# Reading a minibinder's interface with Cas2

The target is the bacterial CRISPR-associated endoribonuclease Cas2.

Target sequence: MSRFRRMVLFAMFDMPTETKGDLKRYRQFRKDLLSYGFIMFQYSVYVRFCDSLYMAEKYEAKIEEVAPEKSSIRVLRVTENQYKNMIIVENYREKPEEKVEEMTQLVMVF

Starting binder: MTREERRLEAIIELIIAIHLRLDAQIAEADEAIDEIEEEGEGGEGEEEKEELEELANALLLRLKNFWELRVRREARLAAARAAARRRQ

This is the structural model for those sequences.
Amino acid sequence: MSRFRRMVLFAMFDMPTETKGDLKRYRQFRKDLLSYGFIMFQYSVYVRFCDSLYMAEKYEAKIEEVAPEKSSIRVLRVTENQYKNMIIVENYREKPEEKVEEMTQLVMVF
Amino acid sequence: MTREERRLEAIIELIIAIHLRLDAQIAEADEAIDEIEEEGEGGEGEEEKEELEELANALLLRLKNFWELRVRREARLAAARAAARRRQ
Repeated sequence: MSRFRRMVLFAMFDMPTETKGDLKRYRQFRKDLLSYGFIMFQYSVYVRFCDSLYMAEKYEAKIEEVAPEKSSIRVLRVTENQYKNMIIVENYREKPEEKVEEMTQLVMVF
Repeated sequence: MTREERRLEAIIELIIAIHLRLDAQIAEADEAIDEIEEEGEGGEGEEEKEELEELANALLLRLKNFWELRVRREARLAAARAAARRRQ
């Protein structure tokens, strides 16, 4: 019975961030996603854990309803098990100067 | 666990805390904007709303920058953990 299967929704979007109007549209869409129970997964990638297929379909429809101007949105539904099996690949090579600069940057924020 | 791993974990925890504060600050600014809009449009309310929108936009850009820092730190932690496993 698929209605008891837990799902994870990925809302992946591309929106401009160049003007004040662009940023306002971004904030409004982010606010809508947060109000639907999405959380930030990566920059411009939000996820919602859904207890059922019905809940996943509901929020897919809500995203279609509120999609802002100048947006490109992709919504992907996966099972909770598929989400848990996600392969994380990180390929970043740090320089000593970058390491020191990041530490200073963190201190400045506090 | 190595010294590098402990340091990276502490830094990442700080970045996550900052991320959560930025999330809350943006939400607070947007809520304040909503309250001004509910009270009606006017000259004084419009100026305050504009200032809050500029603040929220700046906080959003800062959230984007902190996400980039988080990604870089998490990549370094993964590399440090892999190196530690090879030494075992």

Every structure and every verdict on binding here is a prediction from a modeled interface, not a measurement.

## Round 1

What does glutamate in place of the binder's Ala56 do?

Result: Predicted binding is weaker, so the starting design remains the current lead. Ala56 rests against target Arg27, and the variant cannot be placed reliably on Cas2. Despite the complementary charge, glutamate may be too large here.

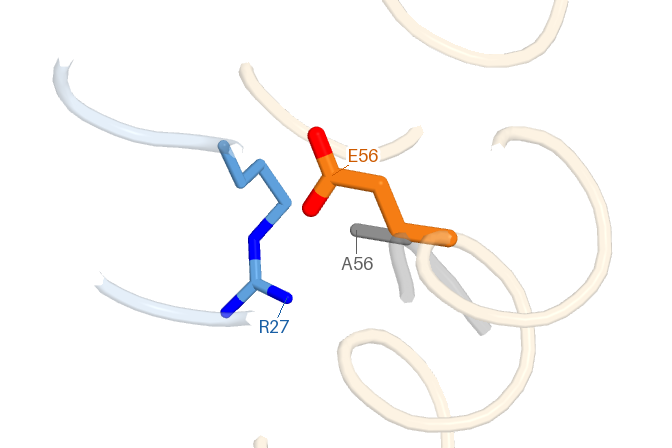
Glutamate (orange) in place of Ala56 (gray), with target Arg27 (blue). Here and below, any dashes link polar atoms that lie close in one sampled model; the text goes by what most predictions agree on, which may be fewer bonds.

## Round 2

How does tyrosine in place of binder Asn65 fare?

Result: It is favored by the calculation and becomes the current lead. Asn65, on the second helix, has no consistent partner, whereas the longer tyrosine reaches target Gln105, packing and hydrogen-bonding there. Binder Leu14 also meets target Leu106.

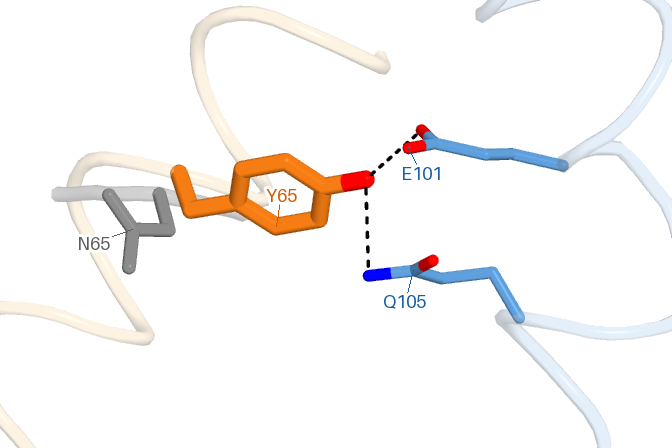
Tyrosine in place of Asn65, with target Glu101 and Gln105.

## Round 3

What follows from aspartate in place of binder Asn57?

Result: The variant underperforms in silico. Asn57 touches target Leu23 and hydrogen-bonds to Arg27; with aspartate, no dependable complex emerges. The shapes are similar, so the neutral amide probably matters.

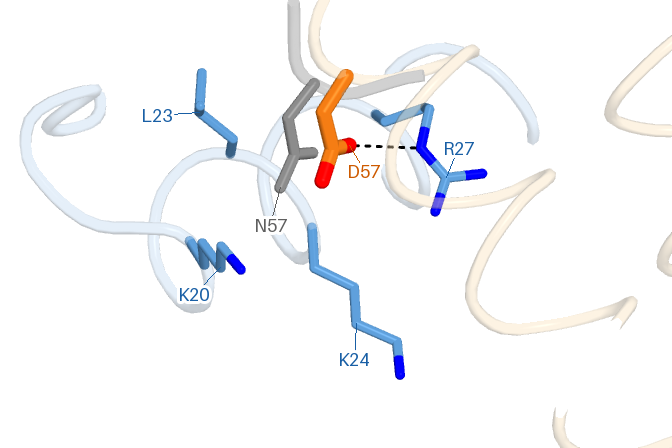
Aspartate in place of Asn57, with target Leu23 and Arg27.

## Round 4

What about tyrosines in place of binder Val71 and Arg73?

Result: Predicted binding is stronger, and both join the current lead. Val71 only grazes Cas2, while Tyr71 packs against target Gln42 and Tyr92 and hydrogen-bonds to Gln42 and the Tyr43 backbone. Binder position 73 gives up salt bridges to target Glu98 and Glu102. Neither substitution is tested alone, so the credit belongs to the pair.

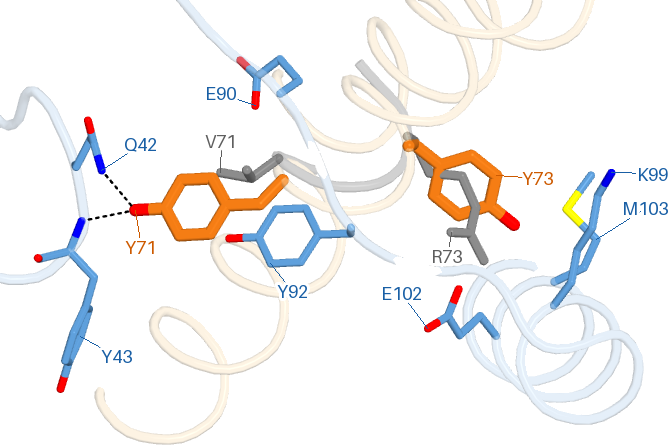
Tyrosines in place of Val71 and Arg73, with target Gln42, Tyr43, Tyr92 and Glu102.

## Round 5

How does the binder respond to glycine in place of Leu60 and glutamate in place of Tyr71?

Result: The pair is predicted to be severely damaging. It removes the leucine lying against target Tyr26 and the ring contacting Gln42, Tyr43 and Tyr92. Lost packing is a plausible cause, though the variant's placement is uncertain.

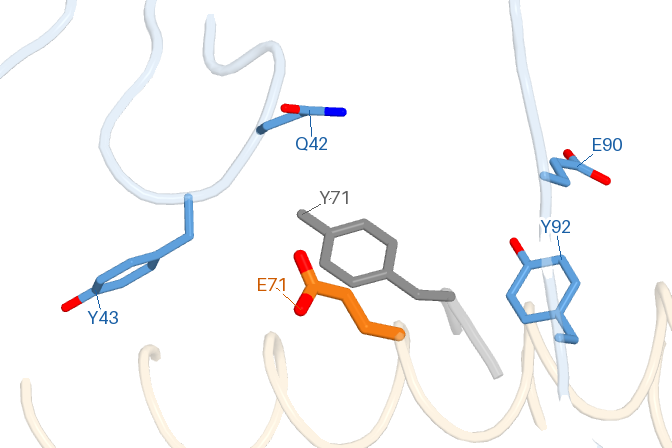
Glutamate in place of Tyr71, with target Gln42, Tyr43, Glu90 and Tyr92.

## Round 6

What if the binder has glutamine in place of Asn57 and glutamate in place of Arg76?

Result: Predicted binding is far weaker, with no trustworthy arrangement of the complex. Glutamine lengthens the amide beside target Leu23 and Arg27. Glutamate reverses a charge that pairs with target Glu94 and Glu102. Either could be responsible.

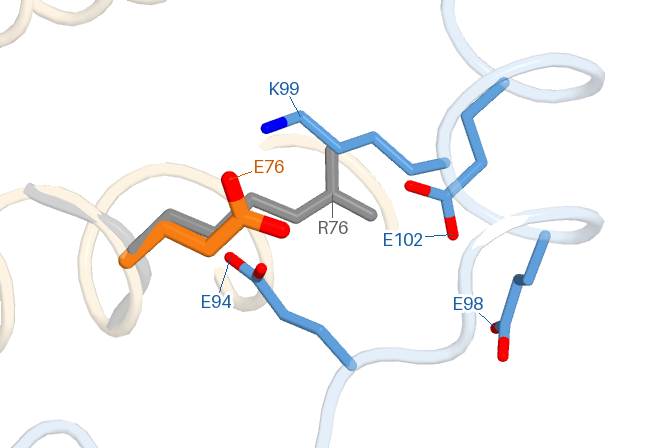
Glutamate in place of Arg76, overlaid on the earlier pose, with target Glu94 and Glu102.

## Round 7

What is the effect of tyrosine in place of binder Lys64?

Result: It is strongly disfavored by the calculation. Lysine lies against target Tyr43; tyrosine adds packing with Tyr26 and Met40 and hydrogen bonds to Tyr26 and Tyr46. However, the binder shifts, and its Tyr71 loses packing with target Gln42 and the bond to Tyr43's backbone. Local gains apparently cost the wider fit.

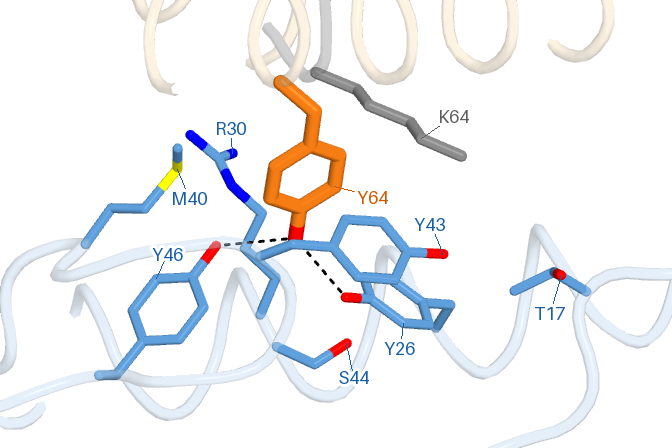
Tyrosine in place of Lys64, with target Tyr26, Met40, Tyr43 and Tyr46.

## Round 8

How does the binder fare with valine in place of Ile11 and aspartate in place of Glu54?

Result: It outperforms the current lead in silico, and both substitutions are kept. Position 11 trades packing against target Met103 for a glancing contact with Leu106, while aspartate preserves the salt bridge to target Lys20. Binder Arg72 gains a hydrogen bond to target Tyr92, but the contacts offer no clear explanation.

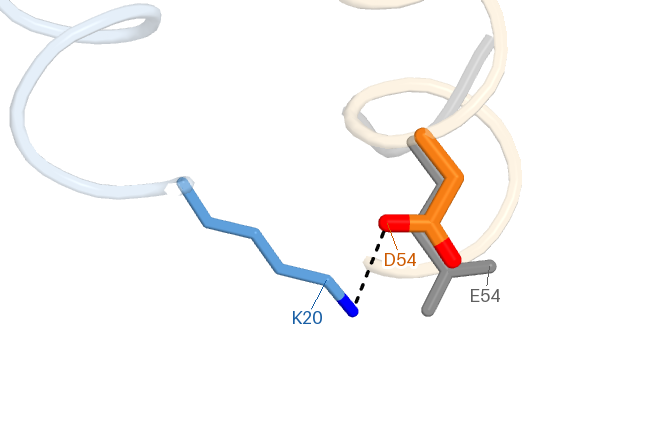
Aspartate in place of Glu54, with target Lys20.

## Round 9

What does phenylalanine in place of binder Leu60 do?

Result: Predicted binding is much weaker. The ring keeps leucine's contact with target Tyr26 and adds Arg30, but binder Leu63 leaves target Met40 and binder Tyr71 loses its bond to the target backbone. The extra bulk seems to unsettle its neighbors.

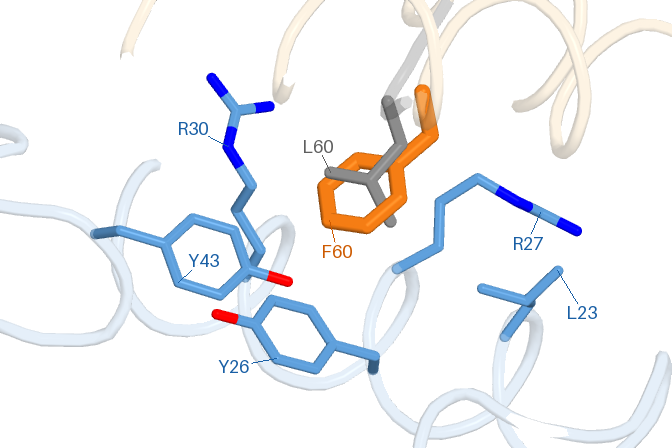
Phenylalanine in place of Leu60, with target Tyr26 and Arg30.

## Round 10

What comes of asparagine in place of binder Glu68?

Result: The calculation disfavors it. Glutamate merely brushes target Tyr92, and asparagine finds no lasting partner. The effect may be indirect, since binder Leu63, Tyr71 and Arg72 all lose contacts.

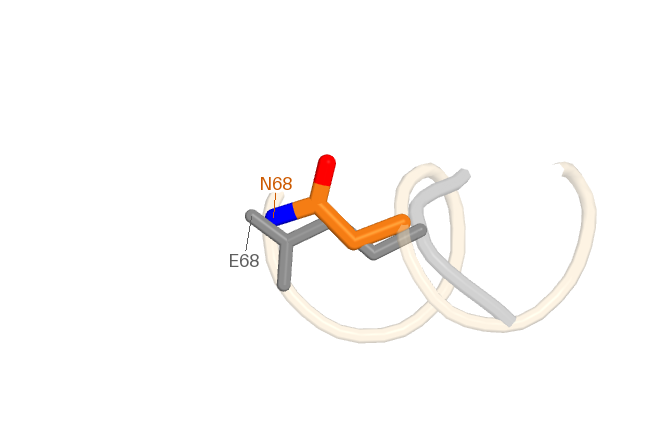
Asparagine in place of Glu68, with no target residue near enough to draw.

## Round 11

What happens to the binder with threonine in place of Ala27 and lysine in place of Leu69?

Result: The pair is predicted to be advantageous and enters the current lead. Threonine, on the first helix, hydrogen-bonds to target Arg30, which alanine does not engage. Lysine replaces packing against target Glu102 and Leu106 with a salt bridge to Glu102. Both give charged residues polar partners, which may explain their joint gain.

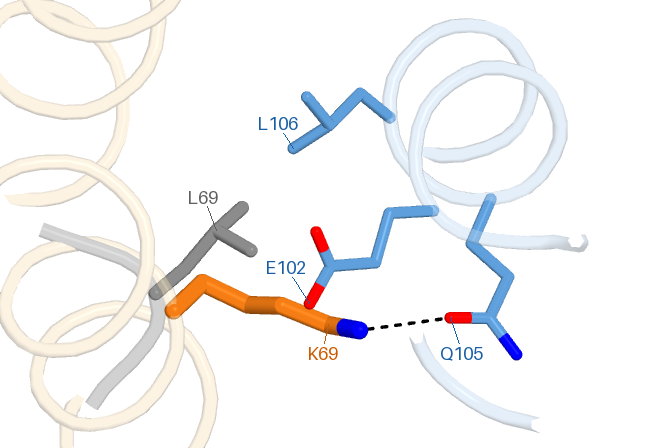
Lysine in place of Leu69, with target Glu102, Gln105 and Leu106.

## Round 12

What about asparagine in place of binder Ile15, with phenylalanine in place of Leu60?

Result: This variant greatly underperforms in silico. Position 15 moves from target Leu106 to Met103, while the ring spreads beyond target Tyr26 to Leu23 and Arg27. Binder Leu63 again loses target Met40. Judging by round 9, phenylalanine could account for the drop.

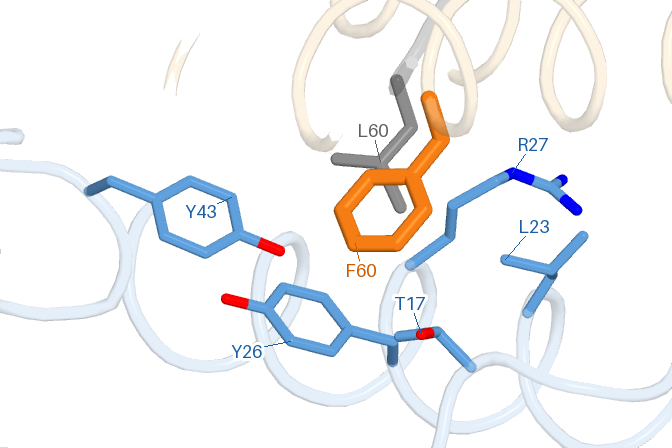
Phenylalanine in place of Leu60, with target Leu23, Tyr26 and Arg27.

## Round 13

How does tyrosine in place of binder Ala75 compare?

Result: Predicted binding weakens. Alanine nestles against the target loop at Glu90, Asn91 and Tyr92; tyrosine reaches Arg93 but loses Glu90. A small side chain probably sits better against this loop.

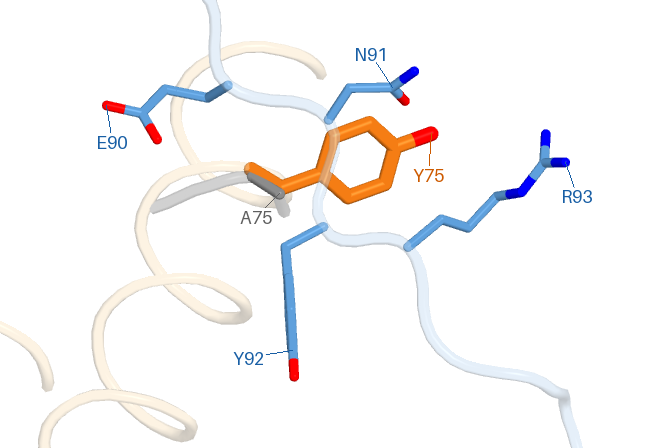
Tyrosine in place of Ala75, with target Glu90, Asn91, Tyr92 and Arg93.

## Round 14

What do phenylalanines in place of binder Leu60 and Leu63 bring?

Result: The calculation heavily disfavors them. Position 63 keeps target Met40, and position 60 adds target Leu23, Arg27 and Tyr43 to Tyr26. Yet binder Ile26 and Thr27 lose target Arg30, suggesting that added bulk disturbs the first helix's fit.

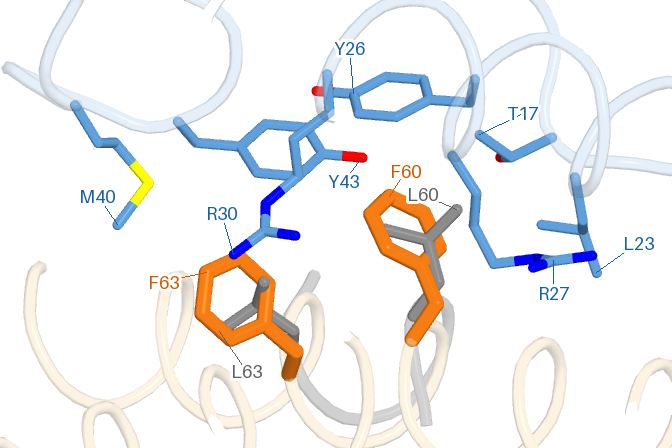
Phenylalanines in place of Leu60 and Leu63, with target Tyr26, Arg30 and Met40.

## Round 15

What follows from phenylalanine in place of binder Ile15?

Result: It is predicted to be damaging. Isoleucine lies against target Leu106, whereas the ring finds no stable contact, and binder Trp67 loses target Met40. Hydrophobicity alone appears insufficient here.

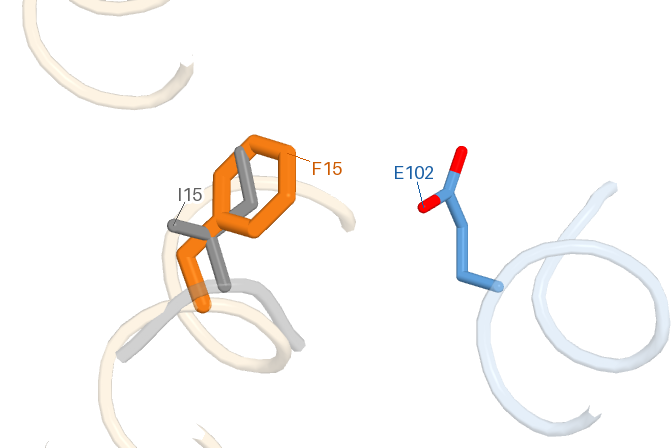
Phenylalanine in place of Ile15, with target Glu102 and the earlier binder overlaid on the new pose.

## Round 16

How do phenylalanines in place of binder Leu60 and Ala75 fare?

Result: Predicted binding falls sharply. The original residues touch target Tyr26 and the Glu90 loop, respectively, and the variant has no reliable placement. Crowding would fit the earlier results for rings at both positions.

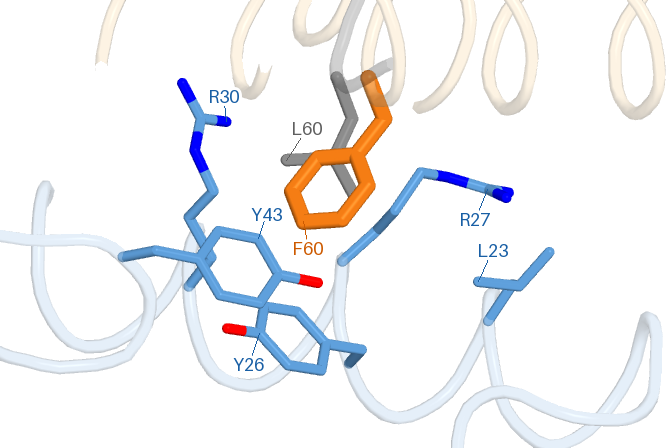
Phenylalanine in place of Leu60, with target Leu23, Tyr26, Arg27 and Arg30.

## Round 17

What if the binder carries leucine in place of Trp67 and isoleucine in place of Glu68?

Result: It underperforms by a wide margin in silico. Tryptophan covers target Met40, Phe41, Gln42 and Tyr43; leucine misses Phe41. Isoleucine loses glutamate's faint touch on target Tyr92, and the binder shifts. Both substitutions may contribute.

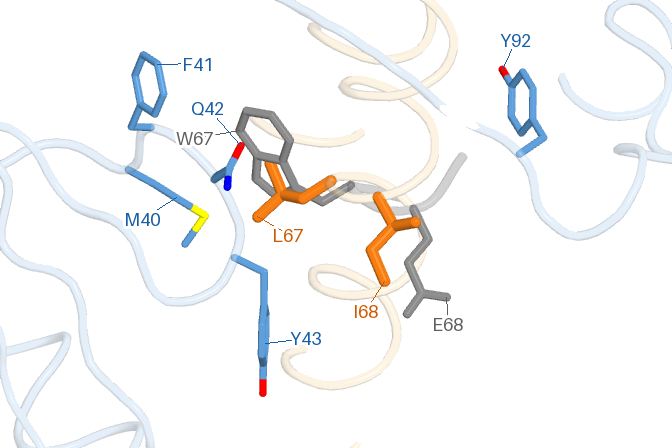
Leucine in place of Trp67 and isoleucine in place of Glu68, with target Met40 through Tyr43 and Tyr92.

## Round 18

What does methionine in place of binder Trp67 do?

Result: Predicted binding is far weaker. Methionine retains target Met40 and Gln42 but loses Phe41 and Tyr43. Like leucine, it seems too small to cover the strand as tryptophan's broad ring system does.

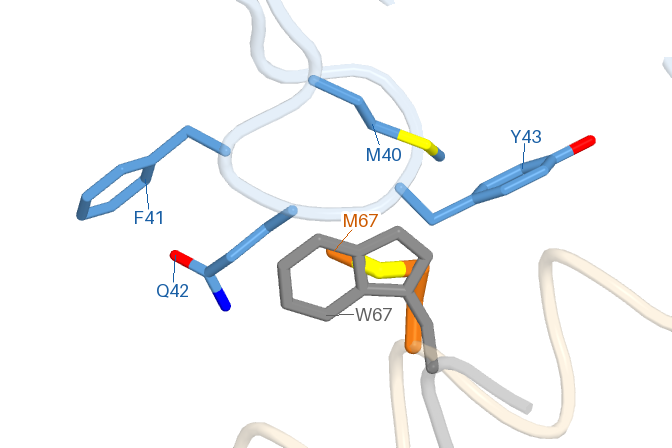
Methionine in place of Trp67, with target Met40, Phe41, Gln42 and Tyr43.

## Round 19

How does the binder respond to asparagine in place of Asp23 and alanine in place of Asp30?

Result: The pair is predicted to be highly damaging. The aspartates form salt bridges with target Arg30 and Arg27, respectively. Asparagine manages a hydrogen bond to Arg30, and alanine only skims target Lys31. Lost charge pairing is the likely cost.

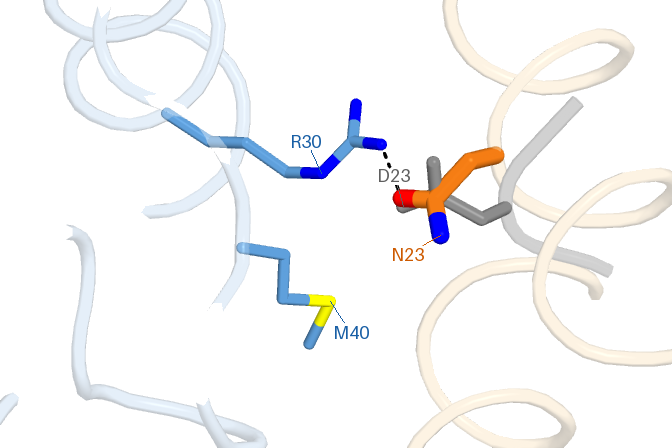
Asparagine in place of Asp23, with target Arg30 and Met40.

## What the predictions favor

The best design is that of round 11, with far stronger predicted binding than the start. It carries Val11, Thr27, Asp54, Tyr65, Lys69, Tyr71 and Tyr73.

Final binder: MTREERRLEAVIELIIAIHLRLDAQITEADEAIDEIEEEGEGGEGEEEKEELEDLANALLLRLKYFWEKRYRYEARLAAARAAARRRQ

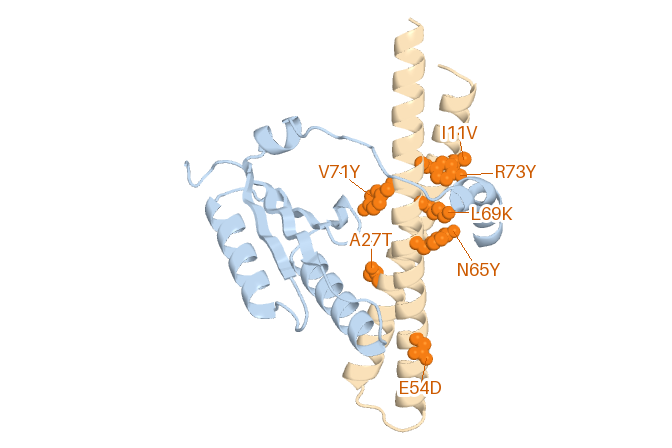
The final complex, with Cas2 pale blue, the binder pale orange and side chains that differ from the start as orange spheres.

At the center, the predictions favor closely fitted shapes: binder Trp67 across target Met40 through Tyr43, Leu60 against target Tyr26, and Tyr71 between target Tyr92 and the Tyr43 backbone. Binder Asn57 supplies a short, neutral amide for target Arg27, and Ile15 a branched hydrocarbon for target Leu106. Binder Tyr65 is favored too, although its contact with target Gln105 does not persist in the final model.

Around this center, the favored design complements the target's charges. Binder Asp23, Asp30 and Asp54 face target Arg30, Arg27 and Lys20, with binder Thr27 adding a hydrogen bond to Arg30. Binder Lys69 and Arg76 pair with target Glu102.

The calculations argue against aromatic rings at binder positions 15, 60, 64 and 75, acids at 56 and 57, shrinking Trp67, and neutralizing Glu68 or the Asp23 and Asp30 pair. A larger side chain that touches more of Cas2 can still weaken predicted binding, so judge it also by the contacts its neighbors keep.